# Side-chain variation in a minibinder against a Barnesiella DNA alkylation repair enzyme

The site on this DNA alkylation repair enzyme from Barnesiella mixes nonpolar side chains with charged and hydroxyl groups, spread over helices and loops. A binder must cover such a surface without paying too much for the water it strips from polar atoms.

Target sequence: MNGIVSQNMRNLGANYKINFGLTLPLLKKIAEEIPADAQLANALWNDTAVRESMMLAPMLYPADEFNEDEAEKWVTNMPNIEIADICCKSLFRRLRFAPRKALSWSLSDKMIRQYTGLQLATAWLIDHHEINDISIFEQIADIALKKVADPNVNLAFPAVNYLKQAMHHDKLSVYILSNSKNSFENNELYSNLFDELNQEKELFKEFSRYDSN

Starting minibinder, 74 residues: SLTPKQTYLKKFEETLEKEKDEVDEETYEEMVETYEHFAEHMHENFDDDDTENRELIDKPLKIYFWLFLALFVN

In silico complex, binder last:
């Protein structure tokens, strides 16, 4: 029995040959001790048989050297949702072109690419308080609203996550709640979503009042 | 002098020798199994004859050894 590739692989839907089983917090601590280096990051990314290699790669790629061509190569070879999430949080959301890629990837008919686009949009909104081009995020919201009922949870879940995060941005939340009001009122599934989005907006307002340094 | 693969295989083996009497038998068996899988991976995916890209071979192997230590040795 290959002990290091045991049950953890099946829980994540991943087919790595080698999985050390290290936690994300421990890997982040290890990454802090390693100088960022694009060549090293690409070598780790290309070692697709090793889970932790692919997890570390986005932590070590200097964001100011990661261009649009590299982003397209990485999303094309995205192995699973675990790595997509790490890429979005550790690298993609810091890229100057991230909003445009979040939109273009969210329009894809390939599940993992669309998943990555929606998660990138969410990670970007978490990390940025101001939105320069709100039209991009309004278009992503239109995509997400269509995907909340998708039978594939890997599209429905990130769609709901995006819409909830969007409630933390006043202008975007008004767009979503106003432009979808008729759909929310005429469909029980969307009525429940409307209630969840309003609750998320109110929770954020309450949190912001306590965190008003 | 040793190649990056030879260097890190030696470091893995030295760690196994040092830890054999320091960890329980089940943990030691897991360490050996992890080493054997990684050694196979190194032989299949890293080229000892690629002297031009030695740094690109050495750095990932150093990281993998670090991951091994983090998992089994504090």

The binder meets the target through its second and third helices. Each candidate is compared with the parent, the best design up to that point. All structures and binding effects are computed predictions, with no experimental measurement behind them.

## 1. p.Ile63Arg/p.Tyr64Phe

The modelled interface after p.Ile63Arg/p.Tyr64Phe is far less stable, and the parent stays. In the parent's helix 3, Ile63 rests against target Ile34, Leu40 and Leu44, while Tyr64 hydrogen-bonds to target Asp47 and Ser53. The candidate cannot be placed reliably, so its contacts are unknown. Either a charge entering a nonpolar patch or the missing tyrosine hydroxyl could be responsible.

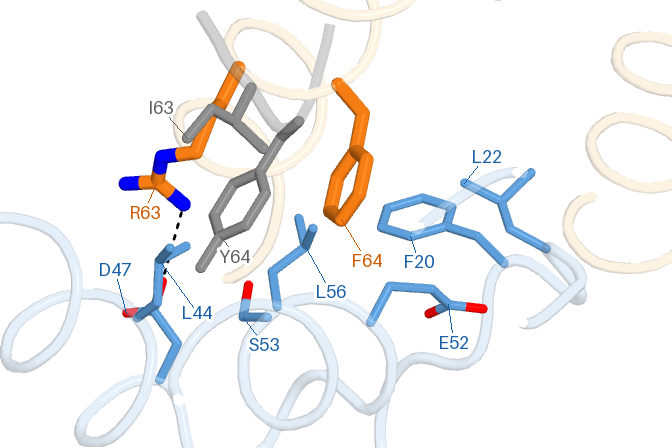
Binder p.Ile63Arg/p.Tyr64Phe, with old side chains gray, new ones orange and target residues, including Leu44, Asp47 and Ser53, blue. In every panel, a dashed line is a polar contact in that particular model; the description keeps to bonds found in a majority of the models.

## 2. p.Pro60Ala/p.Tyr64Asn

Here p.Pro60Ala/p.Tyr64Asn sharply lowers predicted binding and is dropped. In the parent, Pro60 of helix 3 touches target Leu40, and Tyr64 lies against target Leu44 and Val50 as well as its hydrogen-bond partners. No dependable binding mode emerges for the candidate. Asparagine is polar but probably too short to replace tyrosine, although the alanine may also contribute.

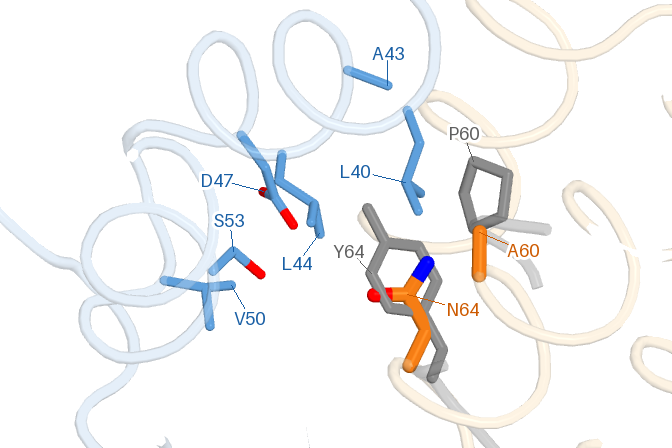
Binder p.Pro60Ala/p.Tyr64Asn with target Leu40, Leu44, Asp47, Val50 and Ser53.

## 3. p.Glu40Arg/p.Leu71Ala

The binder with p.Glu40Arg/p.Leu71Ala is expected to bind more avidly than the parent, and both mutations are carried forward. Binder position 40, in helix 2, makes no lasting target contact with either charge. In helix 3, Ala71 keeps the leucine's contacts with target Phe20 and Leu22, and binder Ala70 now reaches that Leu22 too. A smaller side chain may let the helix settle closer, but a longer-range effect of the charge reversal cannot be excluded.

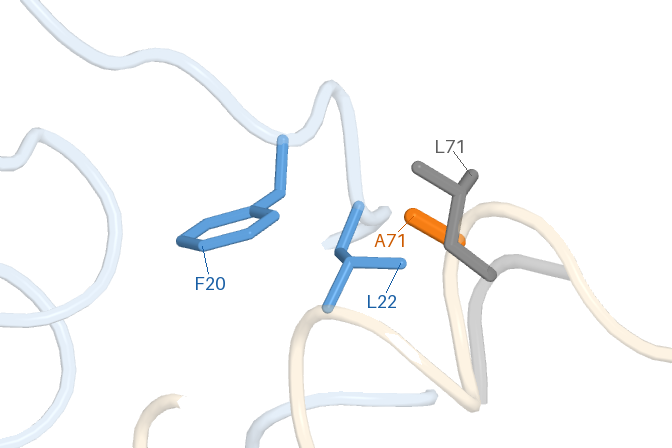
Binder p.Leu71Ala beside target Phe20 and Leu22.

## 4. p.Leu67Phe

Bearing p.Leu67Phe, the binder is predicted to bind more strongly and becomes the parent. Leu67 of binder helix 3 sits among target Phe20, Leu22, Glu52 and Leu56; phenylalanine retains these and extends to target Leu27. Binder Ile63 also gains target Leu56, and binder Ala70 gains target Leu26. The larger, flat ring appears to fill a mostly nonpolar pocket more completely.

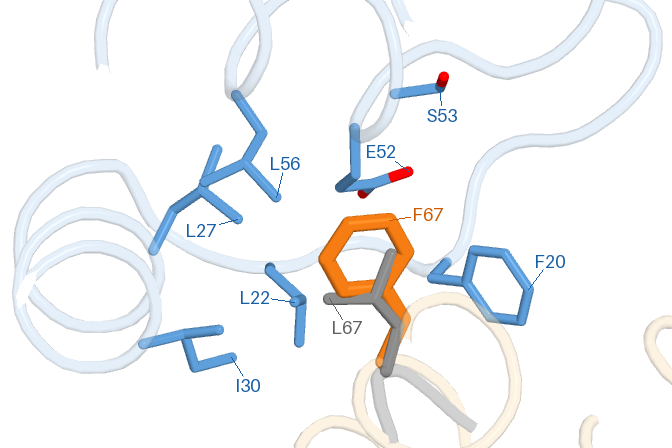
Binder p.Leu67Phe among target Phe20, Leu22, Leu27, Glu52 and Leu56.

## 5. p.His37Leu/p.Phe38Thr

The computed interface after p.His37Leu/p.Phe38Thr is more stable, and both helix 2 mutations are kept. Binder His37 only grazes target Lys17 and Ile18, whereas Leu37 lies against Ile18. Binder position 38 does the reverse: phenylalanine packs against target Ile18, but threonine merely brushes it and target Phe20.

Leucine may be the better-placed nonpolar partner for this loop, though neither mutation is tested alone. Elsewhere, binder Lys59 and Ile63 pick up target Leu40 and Leu44, respectively, while binder Tyr64 loses target Leu44 and its hydrogen bond to target Ser53.

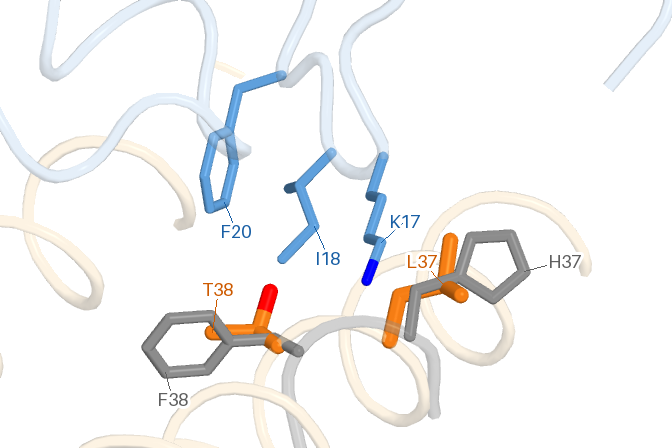
Binder p.His37Leu/p.Phe38Thr with target Lys17, Ile18 and Phe20.

## 6. p.Trp66Leu

Here p.Trp66Leu keeps predicted binding about steady, and the parent is retained. Trp66 in binder helix 3 covers target Ile30, Glu33 and Ile34, whereas leucine only skims Ile30. Losing this packing costs little, which suggests that the indole contributes less than its size implies.

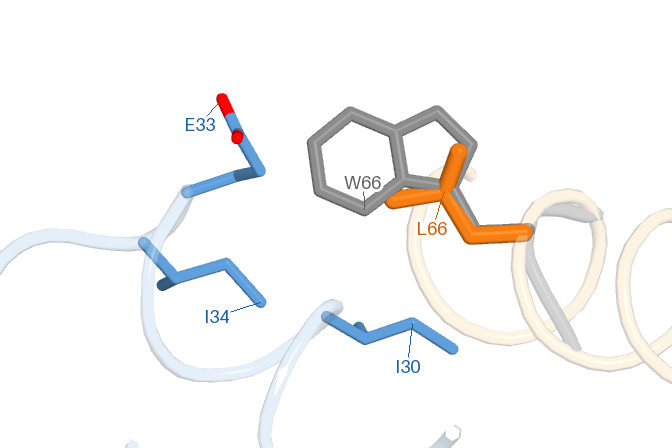
Binder p.Trp66Leu with target Ile30, Glu33 and Ile34.

## 7. p.Glu30Ile/p.Tyr64Leu

The binder with p.Glu30Ile/p.Tyr64Leu is expected to bind far less avidly than the parent and is set aside. The parent's Glu30, in helix 2, has no persistent target contact, while its Tyr64 hydrogen-bonds to target Asp47 and touches target Val50. The candidate's position on the target is uncertain. Leucine cannot form that hydrogen bond, making it the likelier cause, though the pair does not isolate it.

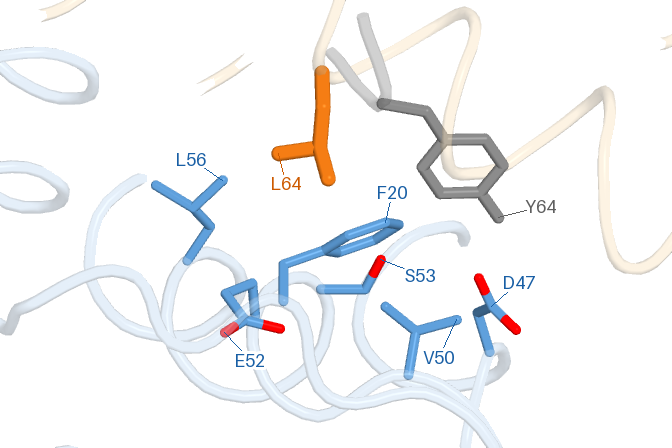
Binder p.Tyr64Leu with target Phe20, Asp47, Val50 and Ser53.

## 8. p.Thr51Asp/p.Ile57Val

Bearing p.Thr51Asp/p.Ile57Val, the binder has essentially unchanged predicted affinity, so the parent stands. Binder positions 51, in a loop, and 57, in helix 3, do not engage the target consistently before or after. Binder Tyr64 regains packing and a hydrogen bond with target Ser53, and binder His41 shifts its packing from target Val50 to Asp47, with no evident net benefit.

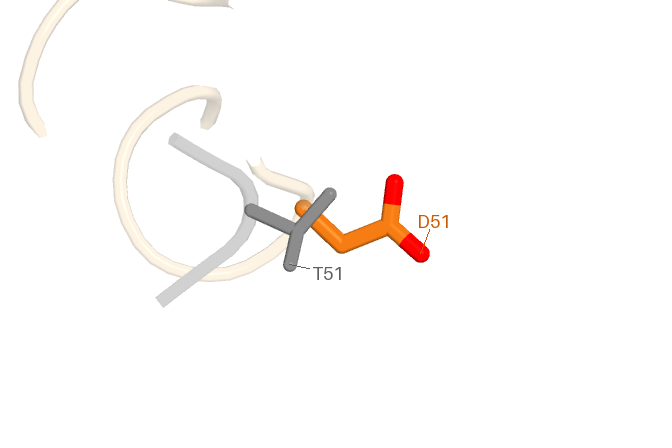
Binder p.Thr51Asp, with no target residue near enough to draw.

## 9. p.Phe67Ile/p.Ala71Gly

The modelled interface after p.Phe67Ile/p.Ala71Gly is less stable, and neither mutation is kept. Binder Ile67 holds target Phe20, Leu22 and Glu52 but lacks the ring's reach to target Leu27, Ile30, Ser53 and Leu56. Binder Gly71 exchanges packing against target Phe20 for a backbone hydrogen bond to target Ser6.

Among other shifts, binder Glu30 forms a salt bridge with target Arg10, while binder Leu37 and Ile63 leave target Ile18 and Leu44, respectively. The new polar contacts apparently fail to offset the lost packing, and glycine may also loosen the helix.

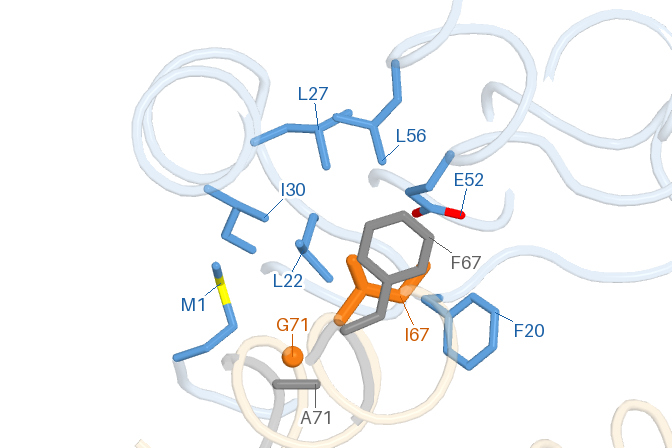
Binder p.Phe67Ile/p.Ala71Gly with target Phe20, Leu22, Leu27, Ile30 and Leu56.

## 10. p.Lys59Asn/p.Phe67Met

Here p.Lys59Asn/p.Phe67Met greatly lowers computed binding, leaving the parent in place. Lys59 of binder helix 3 forms a salt bridge with target Asp37 and leans on target Leu40; the short, neutral asparagine loses the bridge and scarcely reaches the leucine. Binder Met67 keeps part of the pocket but gives up target Leu27, Ile30 and Ser53. Binder Leu37 also loses target Ile18. Both mutations plausibly cost something, in unknown proportions.

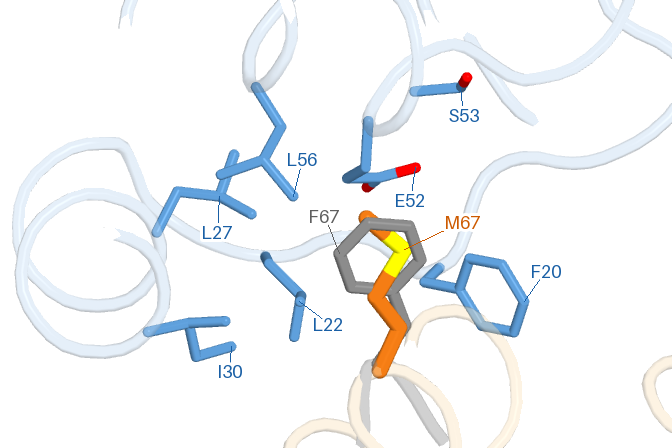
Binder p.Phe67Met with target Phe20, Leu22, Leu27, Ile30 and Ser53.

## 11. p.Leu37Phe/p.Phe67Leu

The binder with p.Leu37Phe/p.Phe67Leu is predicted to bind much less avidly than the parent and is discarded. Binder Phe37 keeps target Ile18 and adds target Gly3 and Ile4. Binder Leu67, however, retains only target Phe20, Leu22 and Glu52, and the contacts that binder Ile63 and Ala70 gain in candidate 4 disappear. This fits a preference for the ring at position 67, although added bulk at 37 may share the blame.

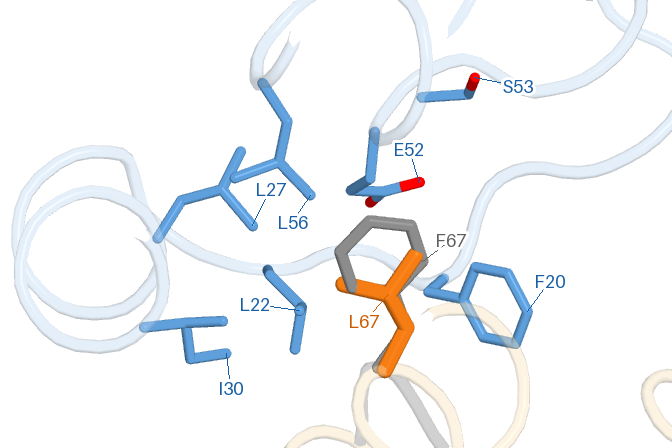
Binder p.Phe67Leu with target Phe20, Leu22, Leu27, Glu52 and Leu56.

## 12. p.Phe68Val

Bearing p.Phe68Val, the binder is expected to bind far less strongly, and phenylalanine stays. Either residue at this helix 3 position touches target Phe20, and the only contact lost is between binder Ala70 and target Leu26. The contacts do not explain so large a drop. The ring may support the binder's own fold, or the β-branched valine may suit the helix poorly.

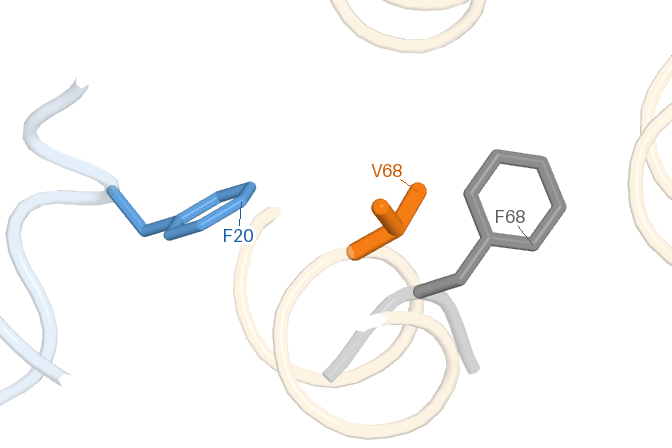
Binder p.Phe68Val beside target Phe20.

## 13. p.Tyr64Ser

The predicted interface after p.Tyr64Ser is far less stable, and the mutation is rejected. Serine loses the hydrogen bond to target Asp47 and the packing against target Val50, making only glancing contact with target Phe20. Binder Leu37 leaves target Ile18, and the salt bridge from binder Lys59 to target Asp37 breaks. This candidate isolates position 64. Together with the paired phenylalanine, asparagine and leucine variants, it suggests that the site needs a hydroxyl held out on a ring.

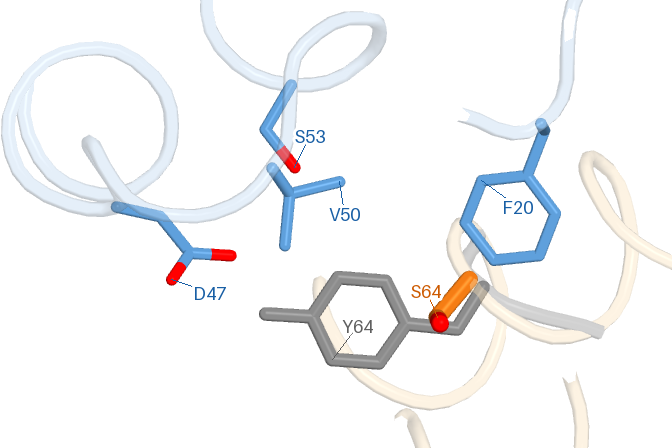
Binder p.Tyr64Ser with target Phe20, Asp47, Val50 and Ser53.

## 14. p.Pro60Ile

Here p.Pro60Ile raises predicted binding and is carried forward. Binder Pro60 rests on target Leu40, whereas isoleucine only brushes target Leu40 and Ala43. One turn away, binder Leu56 gains both of those residues, although binder Ile63 loses target Leu44. The benefit is probably indirect: replacing proline restores a backbone amide hydrogen and may reseat this part of helix 3. Any such benefit in candidate 2 could be masked by its loss of tyrosine.

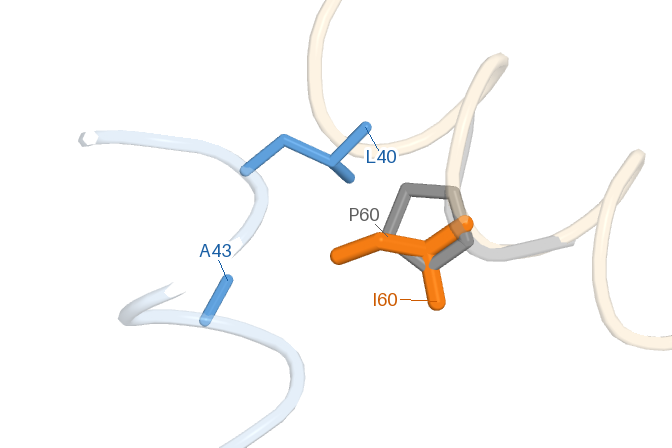
Binder p.Pro60Ile with target Leu40 and Ala43.

## 15. p.Phe68Ile

The binder with p.Phe68Ile is expected to bind less avidly than the parent, which is retained. Isoleucine, like phenylalanine, contacts target Phe20, so the contacts again leave the loss unexplained. With the valine result, it suggests that smaller, β-branched side chains are poor substitutes for this ring.

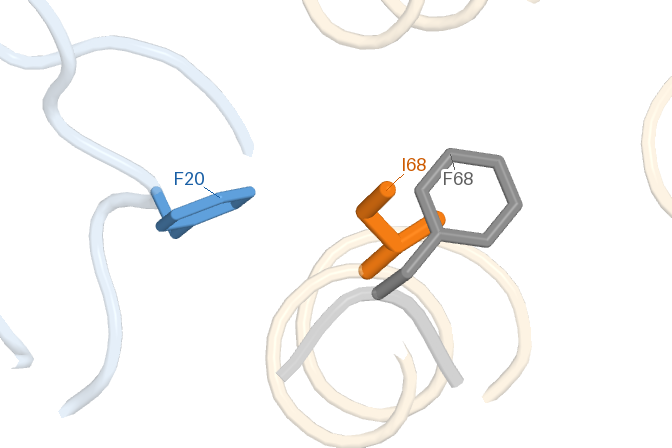
Binder p.Phe68Ile beside target Phe20.

## The resulting design and the target's preferences

Candidate 14 is the best overall, with far stronger predicted binding than the start. It carries p.His37Leu/p.Phe38Thr/p.Glu40Arg/p.Pro60Ile/p.Leu67Phe/p.Leu71Ala.

Final sequence: SLTPKQTYLKKFEETLEKEKDEVDEETYEEMVETYELTARHMHENFDDDDTENRELIDKILKIYFWFFLAAFVN

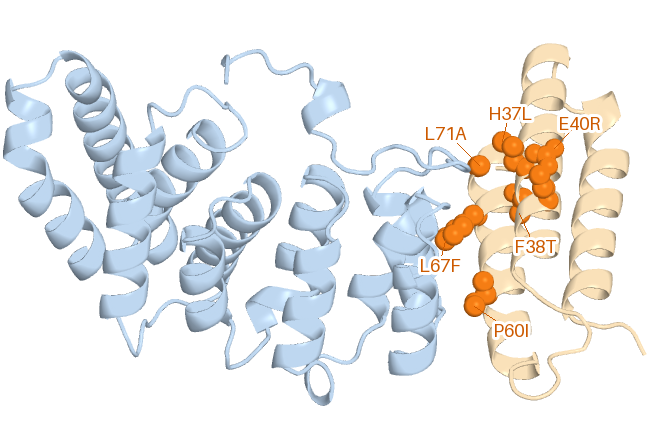
The whole final complex, with the target pale blue, the binder pale orange and side chains that differ from the start as orange spheres.

The predictions favor an aromatic cluster on binder helix 3: Tyr64 to hydrogen-bond with target Asp47, Phe67 to fill the pocket lined by target Phe20, Leu22, Leu27 and Leu56, and Phe68 beside target Phe20. They also favor isoleucine over proline at binder position 60. Paired mutations give weaker support for the binder's positive Lys59 opposite target Asp37, nonpolar Ile63, small Ala71, and Leu37 with Thr38 near target Ile18.

The binder tolerates aspartate at 51 with valine at 57, and leucine at 66, without predicted gain. The changes to avoid are replacing its Tyr64, trading the rings at 67 or 68 for aliphatic side chains and, more tentatively, removing the charge at 59 or introducing one at 63.